# Nanobody mutations against a Fusobacterium polymer-forming cytoskeletal protein

Target, the polymer-forming cytoskeletal protein from Fusobacterium: MAVFSRNDKATDTNFSGKEITNIASESEVKGDFKIAGNLQVDGKVSGKIYCNSEVVLSKTSVCDGSIIARKITVQGKYTGHLEADYIELIDNCVVSGEIISNRILMKEGVIFEGTSKHREAFLPDKNIILEIEKKK

Starting nanobody, numbered sequentially along the chain: EVQLVESGGGLVQAGGSLRLSCAASGFELFFGENYWYRQAPGKEREWVAAIDQFGKIYYADSVKGRFTISRDNSKNTVYLQMNSLKPEDTAVYYCNVRERWSSSEINEYWGQGTQVTVSS

Computed backbone of the complex, before any changes:
């Protein structure tokens, strides 16, 4: 499969310009992943993914577990928990589980079965309750 | 094993400055949420400053403009620069790190604390 490099691949115009990790379509990996930068998944991933930028689960992807990132785009099949500021479900993707986001886009033709919840703002322990009380 | 070690506390006169450090081992601070808390005698532990999982920085209203949180990833250390200190800043200051895998799966680590005493 292709070697990851910004200089070796000029194929991703949807990312924010950070390094890209790619899991190829023939790959099946399982575990806990901490990714600095962007992640594109074309293959099968099972487990927990923390990514501090953008994740794309492409059309060929089949993933399950949990993903936390700044932005998640799903074009393939996903089961489990997705948490991000922005989540896009496109290209007739199939998602089952829980979505936690500030914003969600679901294109025509996607299949979603599960729950969608608003992502709470970042707050230490008790600040959410105090801020709500102050505004009332 | 994750370990957090705070240092840099001490006795300082009001109006003075201190810089607290929290050195981490067993966990890369870059991948976590980084917090400073403090606890004065007889009081509840309270939040002071944070760097969230995406690098955004937050402060409690009581310290905004006087305290600055920062992180040096090469040293795996988070800092709290405290300026214009007041007697009410007297407390034990704790470093806290949260490793978040989902909204419901969070591993939390605390340091032992470092004493800050601000005399009038």
């Amino acid at each position: 499969m292709a070697v990851f490099s910004r200089n070796d691949k000029a194929t991703d115009t949807n990312f924010s310009g950070k390094e890209i990790t790619n899991i190829a379509s023939e790959s099946e990996v399982k575990g806990d992943f901490k990714i600095a930068g962007n992640l594109q998944v074309d293959g099968k991933v099972s487990g927990k993914i923390y990514c501090n930028s953008e994740v794309v689960l492409s059309k060929t992807s089949v993933c399950d577990g949990s993903i936390i990132a700044r932005k998640i785009t799903v074009q393939g099949k996903y089961t489990g928990h997705l948490e991000a500021d922005y989540i896009e479900l496109i290209d007739n993707c199939v998602v089952s589980g829980e979505i936690i986001s500030n914003r969600i886009l679901m294109k025509e033709g996607v299949i979603f079965e599960g729950t969608s919840k608003h992502r709470e703002a970042f707050l230490p322990d008790k600040n959410i309750i105090l801020e709500i009380e102050k505004k009332k | 094993e994750v370990q957090l070690v705070e240092s840099g506390g001490g006795l300082v006169q009001a109006g003075g400055s201190l810089r607290l450090s929290c050195a981490a081992s067993g966990f890369e601070l870059f991948f976590g949420e980084n917090y400073w808390y403090r606890q004065a005698p007889g009081k509840e532990r309270e939040w002071v400053a944070a760097i969230d999982q995406f690098g955004k920085i937050y402060y409690a209203d009581s310290v905004k403009g006087r305290f600055t949180i920062s992180r040096d990833n090469s040293k795996n250390t988070v800092y709290l620069q405290m300026n214009s200190l007041k007697p009410e800043d007297t407390a034990v200051y704790y470093c806290n790190v949260r490793e978040r895998w989902s909204s419901s799966e969070i591993n939390e680590y605390w340091g032992q604390g470092t004493q800050v005493t601000v005399s009038s």

All structures and binding outcomes here are computed predictions, not measurements.

## 1. F54Q/W101M

F54Q/W101M gives a large predicted loss against the starting design. In CDR2, Phe54 lies against target Ala69, Arg70 and Arg119, while Trp101 in CDR3 covers target Asp32, Phe33, Lys34, Lys48 and Tyr50. The variant cannot be placed reliably. Losing broad aromatic surfaces is a plausible cause, though the two mutations cannot be separated.

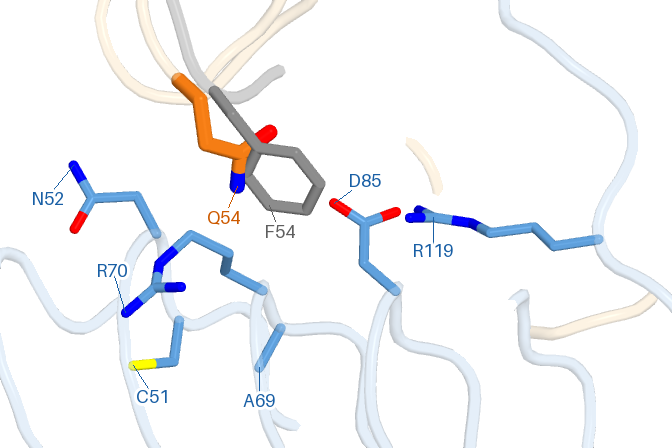
F54Q on the earlier pose near target Ala69, Arg70 and Arg119, with the old side chain gray, the new one orange and the target blue. Dashes in these pictures mark polar contacts in a single prediction; a bond that most other predictions lack is treated as absent in the text.

## 2. E99K

With E99K, predicted affinity falls. Glu99 in CDR3 forms a salt bridge with target Lys34, so the mutation probably trades attraction for repulsion, although no dependable pose emerges.

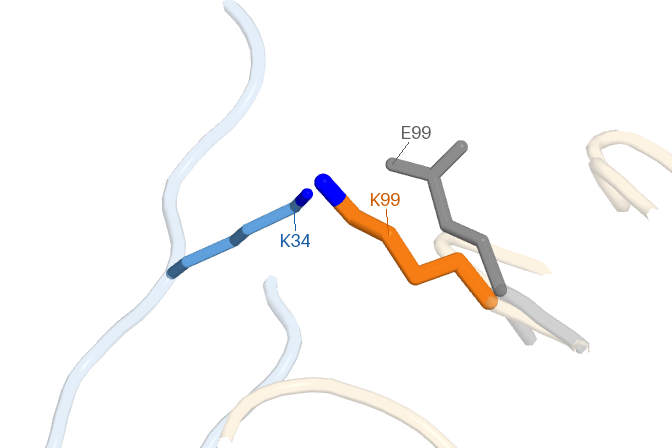
E99K laid onto the earlier pose beside target Lys34.

## 3. F31R/F54N/Y58F

F31R/F54N/Y58F is much less likely to bind, by the model. Phe31 in CDR1 rests on target Lys34, Ile35, Ala36 and Tyr50, and Tyr58 in CDR2 on target Phe122. The variant's placement is uncertain, but I suspect that exchanging Phe31 and Phe54 for polar residues costs too much packing.

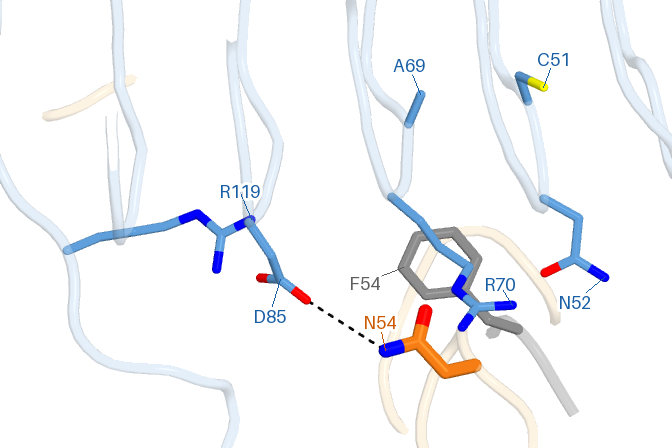
F54N near target Ala69, Arg70 and Arg119.

## 4. D52E

D52E brings a large predicted gain and becomes the current lead. Either acid at this CDR2 position touches target Phe122, but the nanobody shifts. Phe30 gains a backbone hydrogen bond to target Asn52, Phe31 reaches the same residue, and framework Trp47 meets target Phe122. Some contacts go, including Gln53's backbone bond to target Tyr50. The extra methylene may allow a better overall seating.

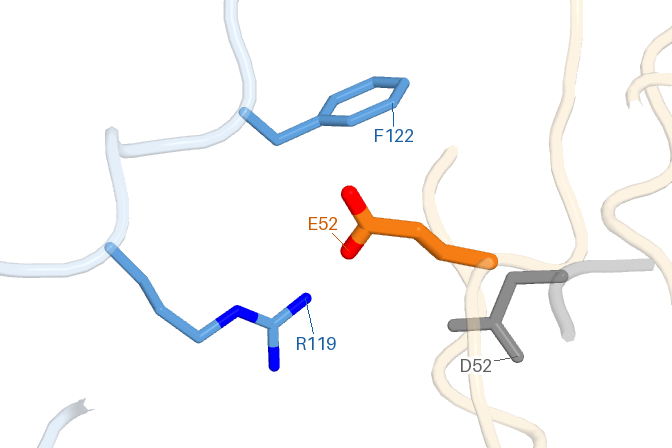
D52E beside target Arg119 and Phe122.

## 5. W101F/S103N

The modelled interaction gets weaker with W101F/S103N. The pose shifts, and Phe101 keeps much of the tryptophan's footprint but loses target Ile49 and a backbone hydrogen bond to target Ser66. Asn103 settles against target His81, which Ser103 only grazed, while Ser102 loses that contact. The smaller ring may fill its site less well.

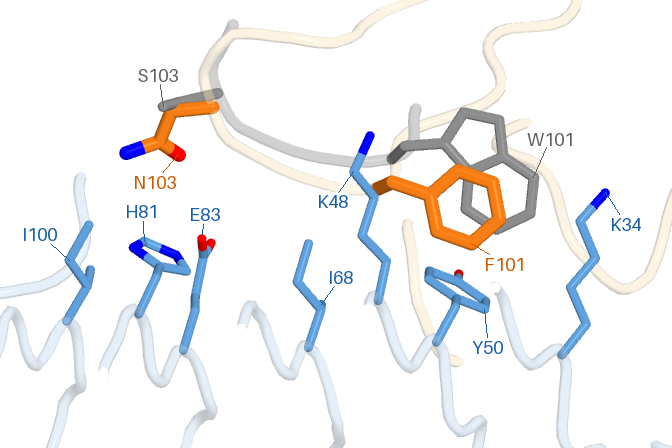
W101F/S103N among target Lys34, Lys48, Tyr50 and His81.

## 6. F31Y/S103V/Y109R

F31Y/S103V/Y109R is expected to hurt. Tyr31 keeps the phenylalanine's partners, and position 109 makes no lasting contact either way. Val103 takes over from Ser102 at target His81, and Arg100 leaves target Ile68 to pair with target Glu83, close to the like-charged target Arg119. These contacts do not single out a cause.

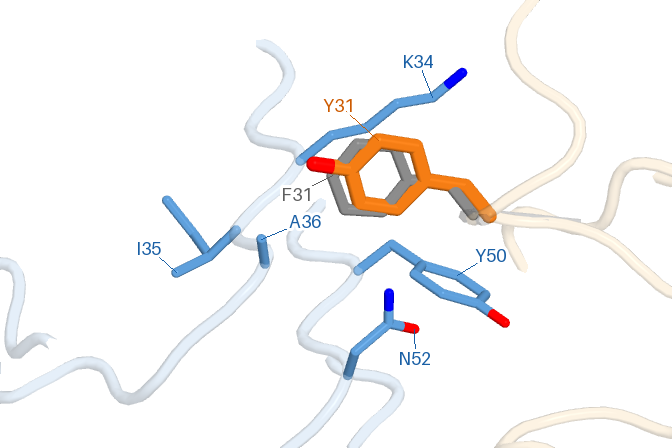
F31Y against target Lys34, Ile35, Ala36, Tyr50 and Asn52.

## 7. F30I/K56R

Predicted affinity rises with F30I/K56R, which becomes the current lead. Ile30 gives up packing on target Ala36 and Asn52 but keeps the backbone hydrogen bond. In CDR2, Lys56 had no stable partner, whereas Arg56 forms a salt bridge with target Asp85, despite nearby target Arg119. Tyr37 also bonds to the backbone of target Pro124. The new ion pair may contribute, though it is not tested alone.

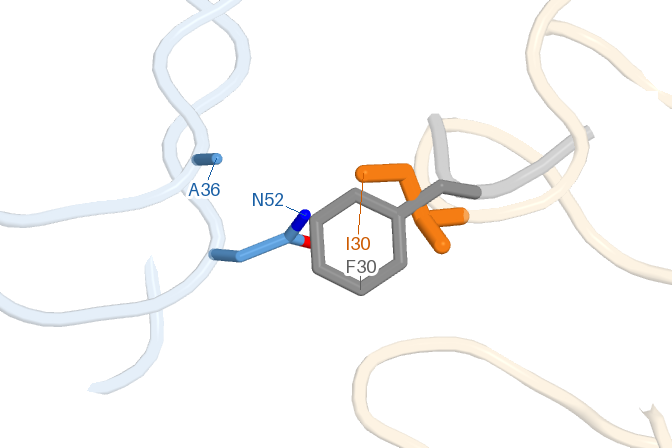
F30I beside target Ala36 and Asn52.

## 8. S103R/E105D

S103R/E105D is expected to help, and both CDR3 mutations carry forward. Arg103 lies against target Ile100, which serine scarcely reached, and Asp105 preserves the glutamate's salt bridge with target Lys48. Arginine's longer reach, in a region that includes the acidic target Glu83, is a reasonable explanation.

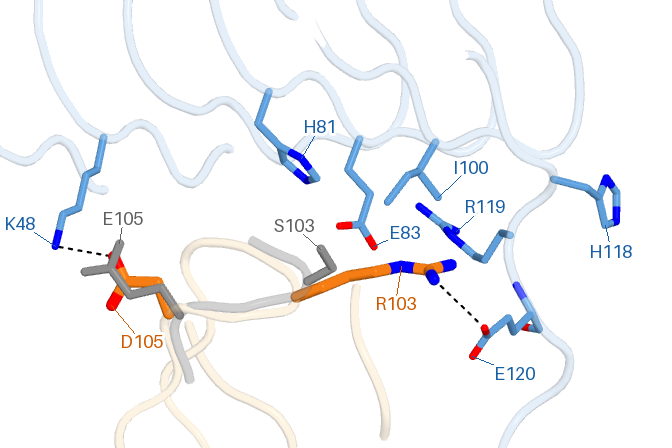
S103R/E105D with target Lys48, Glu83 and Ile100.

## 9. I30Q/S104R

I30Q/S104R leaves predicted affinity about the same, so the current lead stays. Gln30 retains the bond to target Asn52, as a backbone interaction would allow. Arg104 pairs with target Glu98 where serine had no regular contact, while Phe54 loses target Tyr50. An added salt bridge need not improve the prediction.

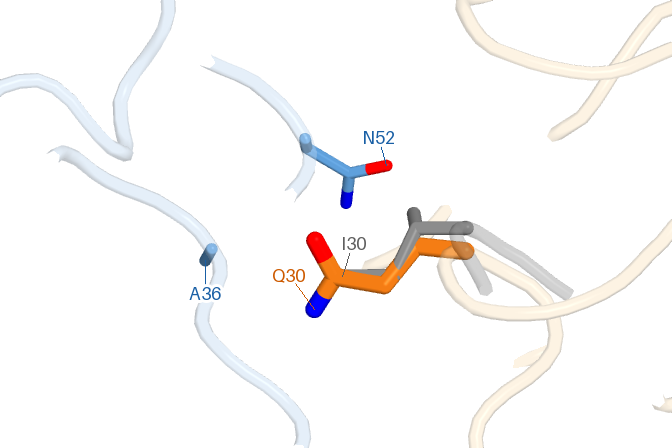
I30Q near target Ala36 and Asn52.

## 10. I30Q/S104R/E108D

With I30Q/S104R/E108D, the modelled interaction gets stronger, and this variant becomes the current lead. Gln30 keeps its backbone bond, but neither Arg104 nor Asp108 holds a target contact; Glu108 had only brushed target Ile128. Elsewhere, Tyr35 gains a hydrogen bond to the backbone of target Phe122 and packs against target Leu123, while framework Arg45 reaches target Leu130. Comparison with variant 9 points to E108D on this background, perhaps acting indirectly on how the target's C-terminal loop sits.

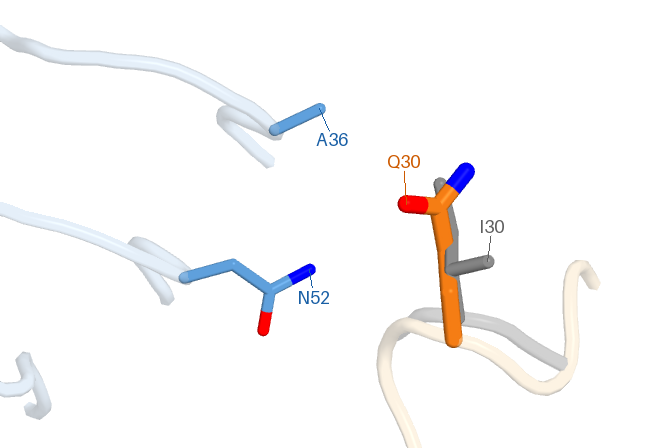
I30Q with target Ala36 and Asn52.

## 11. F31Y/R100I/R103E

Predicted affinity falls sharply with F31Y/R100I/R103E, and no convincing complex emerges. In the current lead, Arg100 and Arg103 both pair with target Glu83 and lie against target Phe122. Removing one positive charge and reversing the other probably undoes that arrangement. Tyr31, which adds a hydroxyl to a well-packed ring, may also contribute.

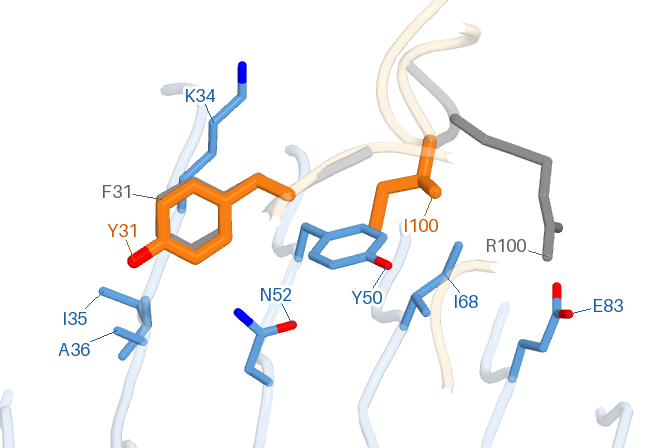
F31Y/R100I laid onto the earlier pose near target Lys34, Tyr50, Ile68 and Glu83.

## 12. Y35V/R104G

Y35V/R104G produces a predicted loss. Valine cannot supply Tyr35's hydrogen bond to the target Phe122 backbone, and its packing on target Leu123 and Pro124 disappears too. The pose shifts, with Arg45 and Trp47 also losing contacts along that loop. Position 104 has no steady partner before or after, so I suspect Y35V, although glycine could loosen CDR3.

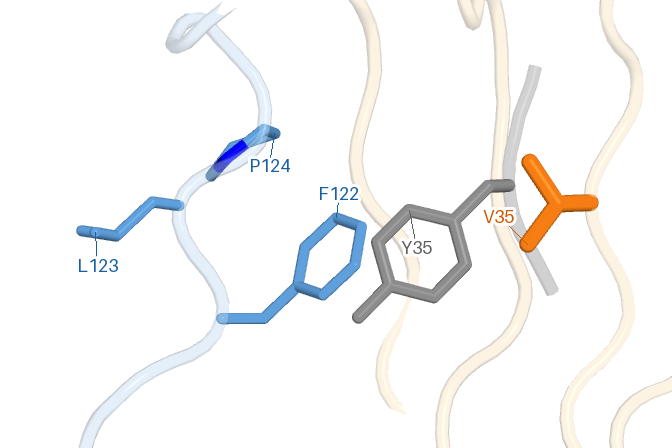
Y35V facing target Phe122, Leu123 and Pro124.

## 13. A50Y/R56I

A50Y/R56I is less likely to bind, by the model. Where Ala50 in CDR2 hardly met target Leu123, Tyr50 packs against target Phe122 and Pro124 and bonds to the Phe122 backbone. Tyr35 loses its own bond there, suggesting that the tyrosines compete. Ile56 meanwhile forfeits the salt bridge with target Asp85, so either mutation could be responsible.

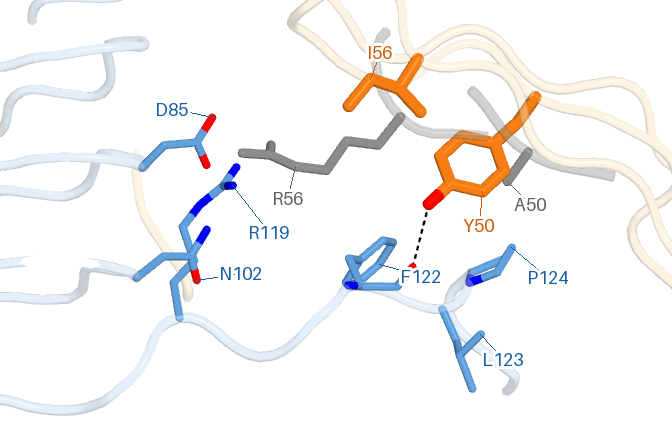
A50Y/R56I near target Asp85, Arg119, Phe122 and Pro124.

## 14. W101N

W101N alone causes a large predicted loss. Trp101 spans target Asp32, Phe33, Lys34, Lys48, Ile49 and Tyr50, with a backbone bond to target Ser66. Asparagine offers only a hydrogen bond to target Lys34, and the nanobody shifts. This strand surface appears to need a broad ring, which can lie against both aromatic residues and the aliphatic stems of lysines.

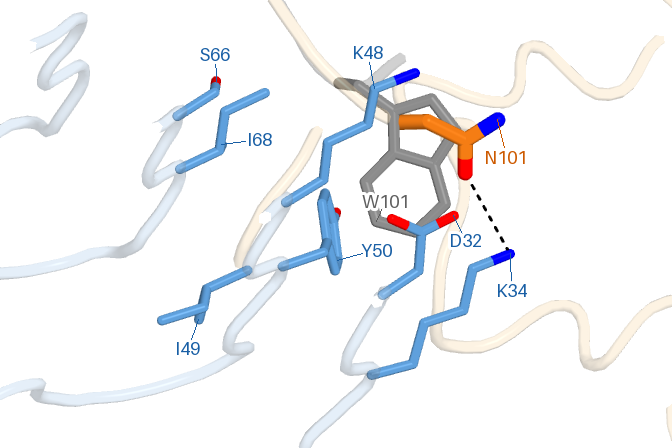
W101N among target Asp32, Lys34, Lys48 and Tyr50.

## 15. Y58D/E99D

The modelled interaction gets much weaker with Y58D/E99D. Tyr58 rested on target Ala121 and Leu123, whereas Asp58 only skims target Pro124 and Lys126. Asp99 keeps its charge but loses the salt bridge to target Lys34, plausibly because it is too short. The pose moves, and both mutations may share the cost.

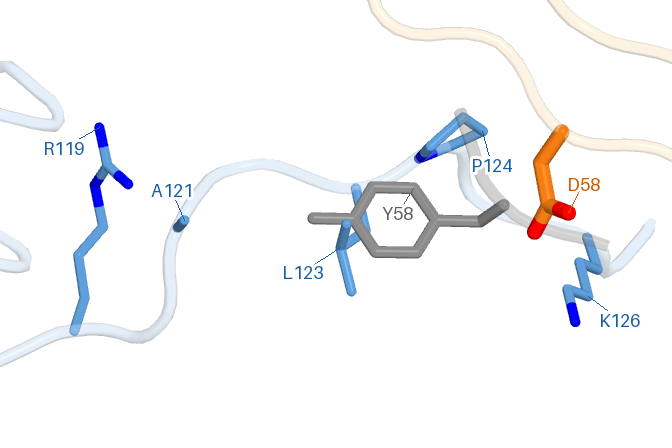
Y58D near target Ala121, Leu123, Pro124 and Lys126.

## 16. F54L/R100K

F54L/R100K is expected to hurt. Leu54 still touches target Asn52, Ala69 and Arg70 but loses target Tyr50 and Ile68. Lys100 retains target Ile68 and the Glu83 salt bridge, yet leaves target Phe122, and the pose shifts. Both replacements lack a flat group, suggesting that shape matters beyond hydrophobicity or charge.

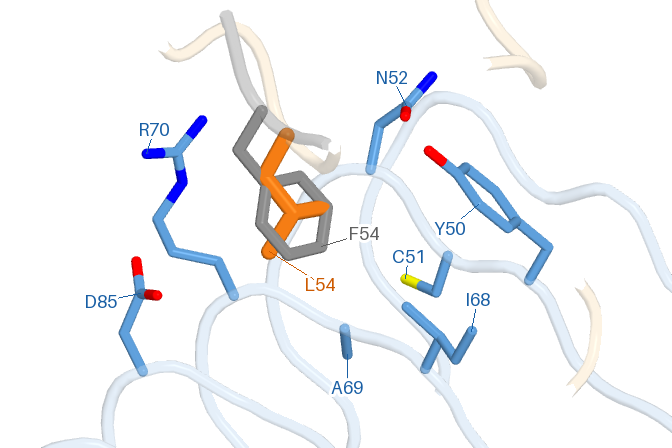
F54L among target Tyr50, Asn52, Ile68, Ala69 and Arg70.

## What this target wants

The best design is variant 10, carrying F30Q/D52E/K56R/S103R/S104R/E105D/E108D, with a confidently modelled interface and a large predicted gain over the start.

Its sequence: EVQLVESGGGLVQAGGSLRLSCAASGFELQFGENYWYRQAPGKEREWVAAIEQFGRIYYADSVKGRFTISRDNSKNTVYLQMNSLKPEDTAVYYCNVRERWSRRDINDYWGQGTQVTVSS

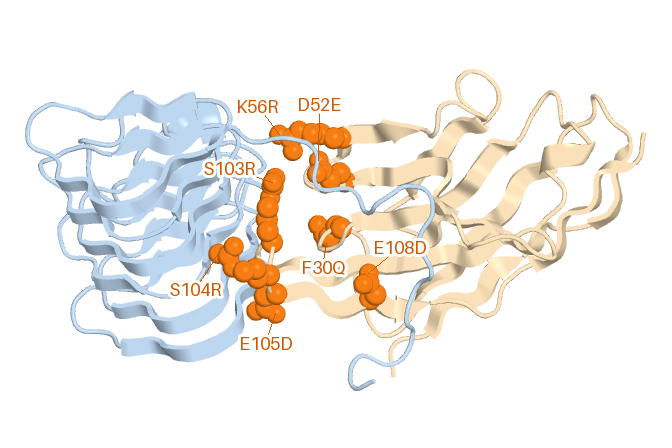
The final complex, with the target pale blue, the nanobody pale orange and side chains that differ from the start as orange spheres.

The predictions favor aromatic cover around target Tyr50: tryptophan at binder position 101 and, on evidence from combined mutations, phenylalanine at 31 and 54. Along the target loop from Ala121 to Leu130, they favor the binder's Tyr35, Trp47 and Tyr58, with glutamate at 52, which in the final model pairs with target Arg119 and bonds to the Phe122 backbone.

The favored charges complement the target: Glu99 for target Lys34, an acid at 105 for target Lys48, Arg56 for target Asp85, and Arg100 and Arg103 for target Glu83. Position 30 binds through its backbone and accepts varied side chains, while Asp108 seems to help indirectly.

The predictions argue against shrinking the aromatic residues, reversing the paired charges, shortening the acids at 52 or 99, and possibly crowding Tyr35 with a large residue at 50.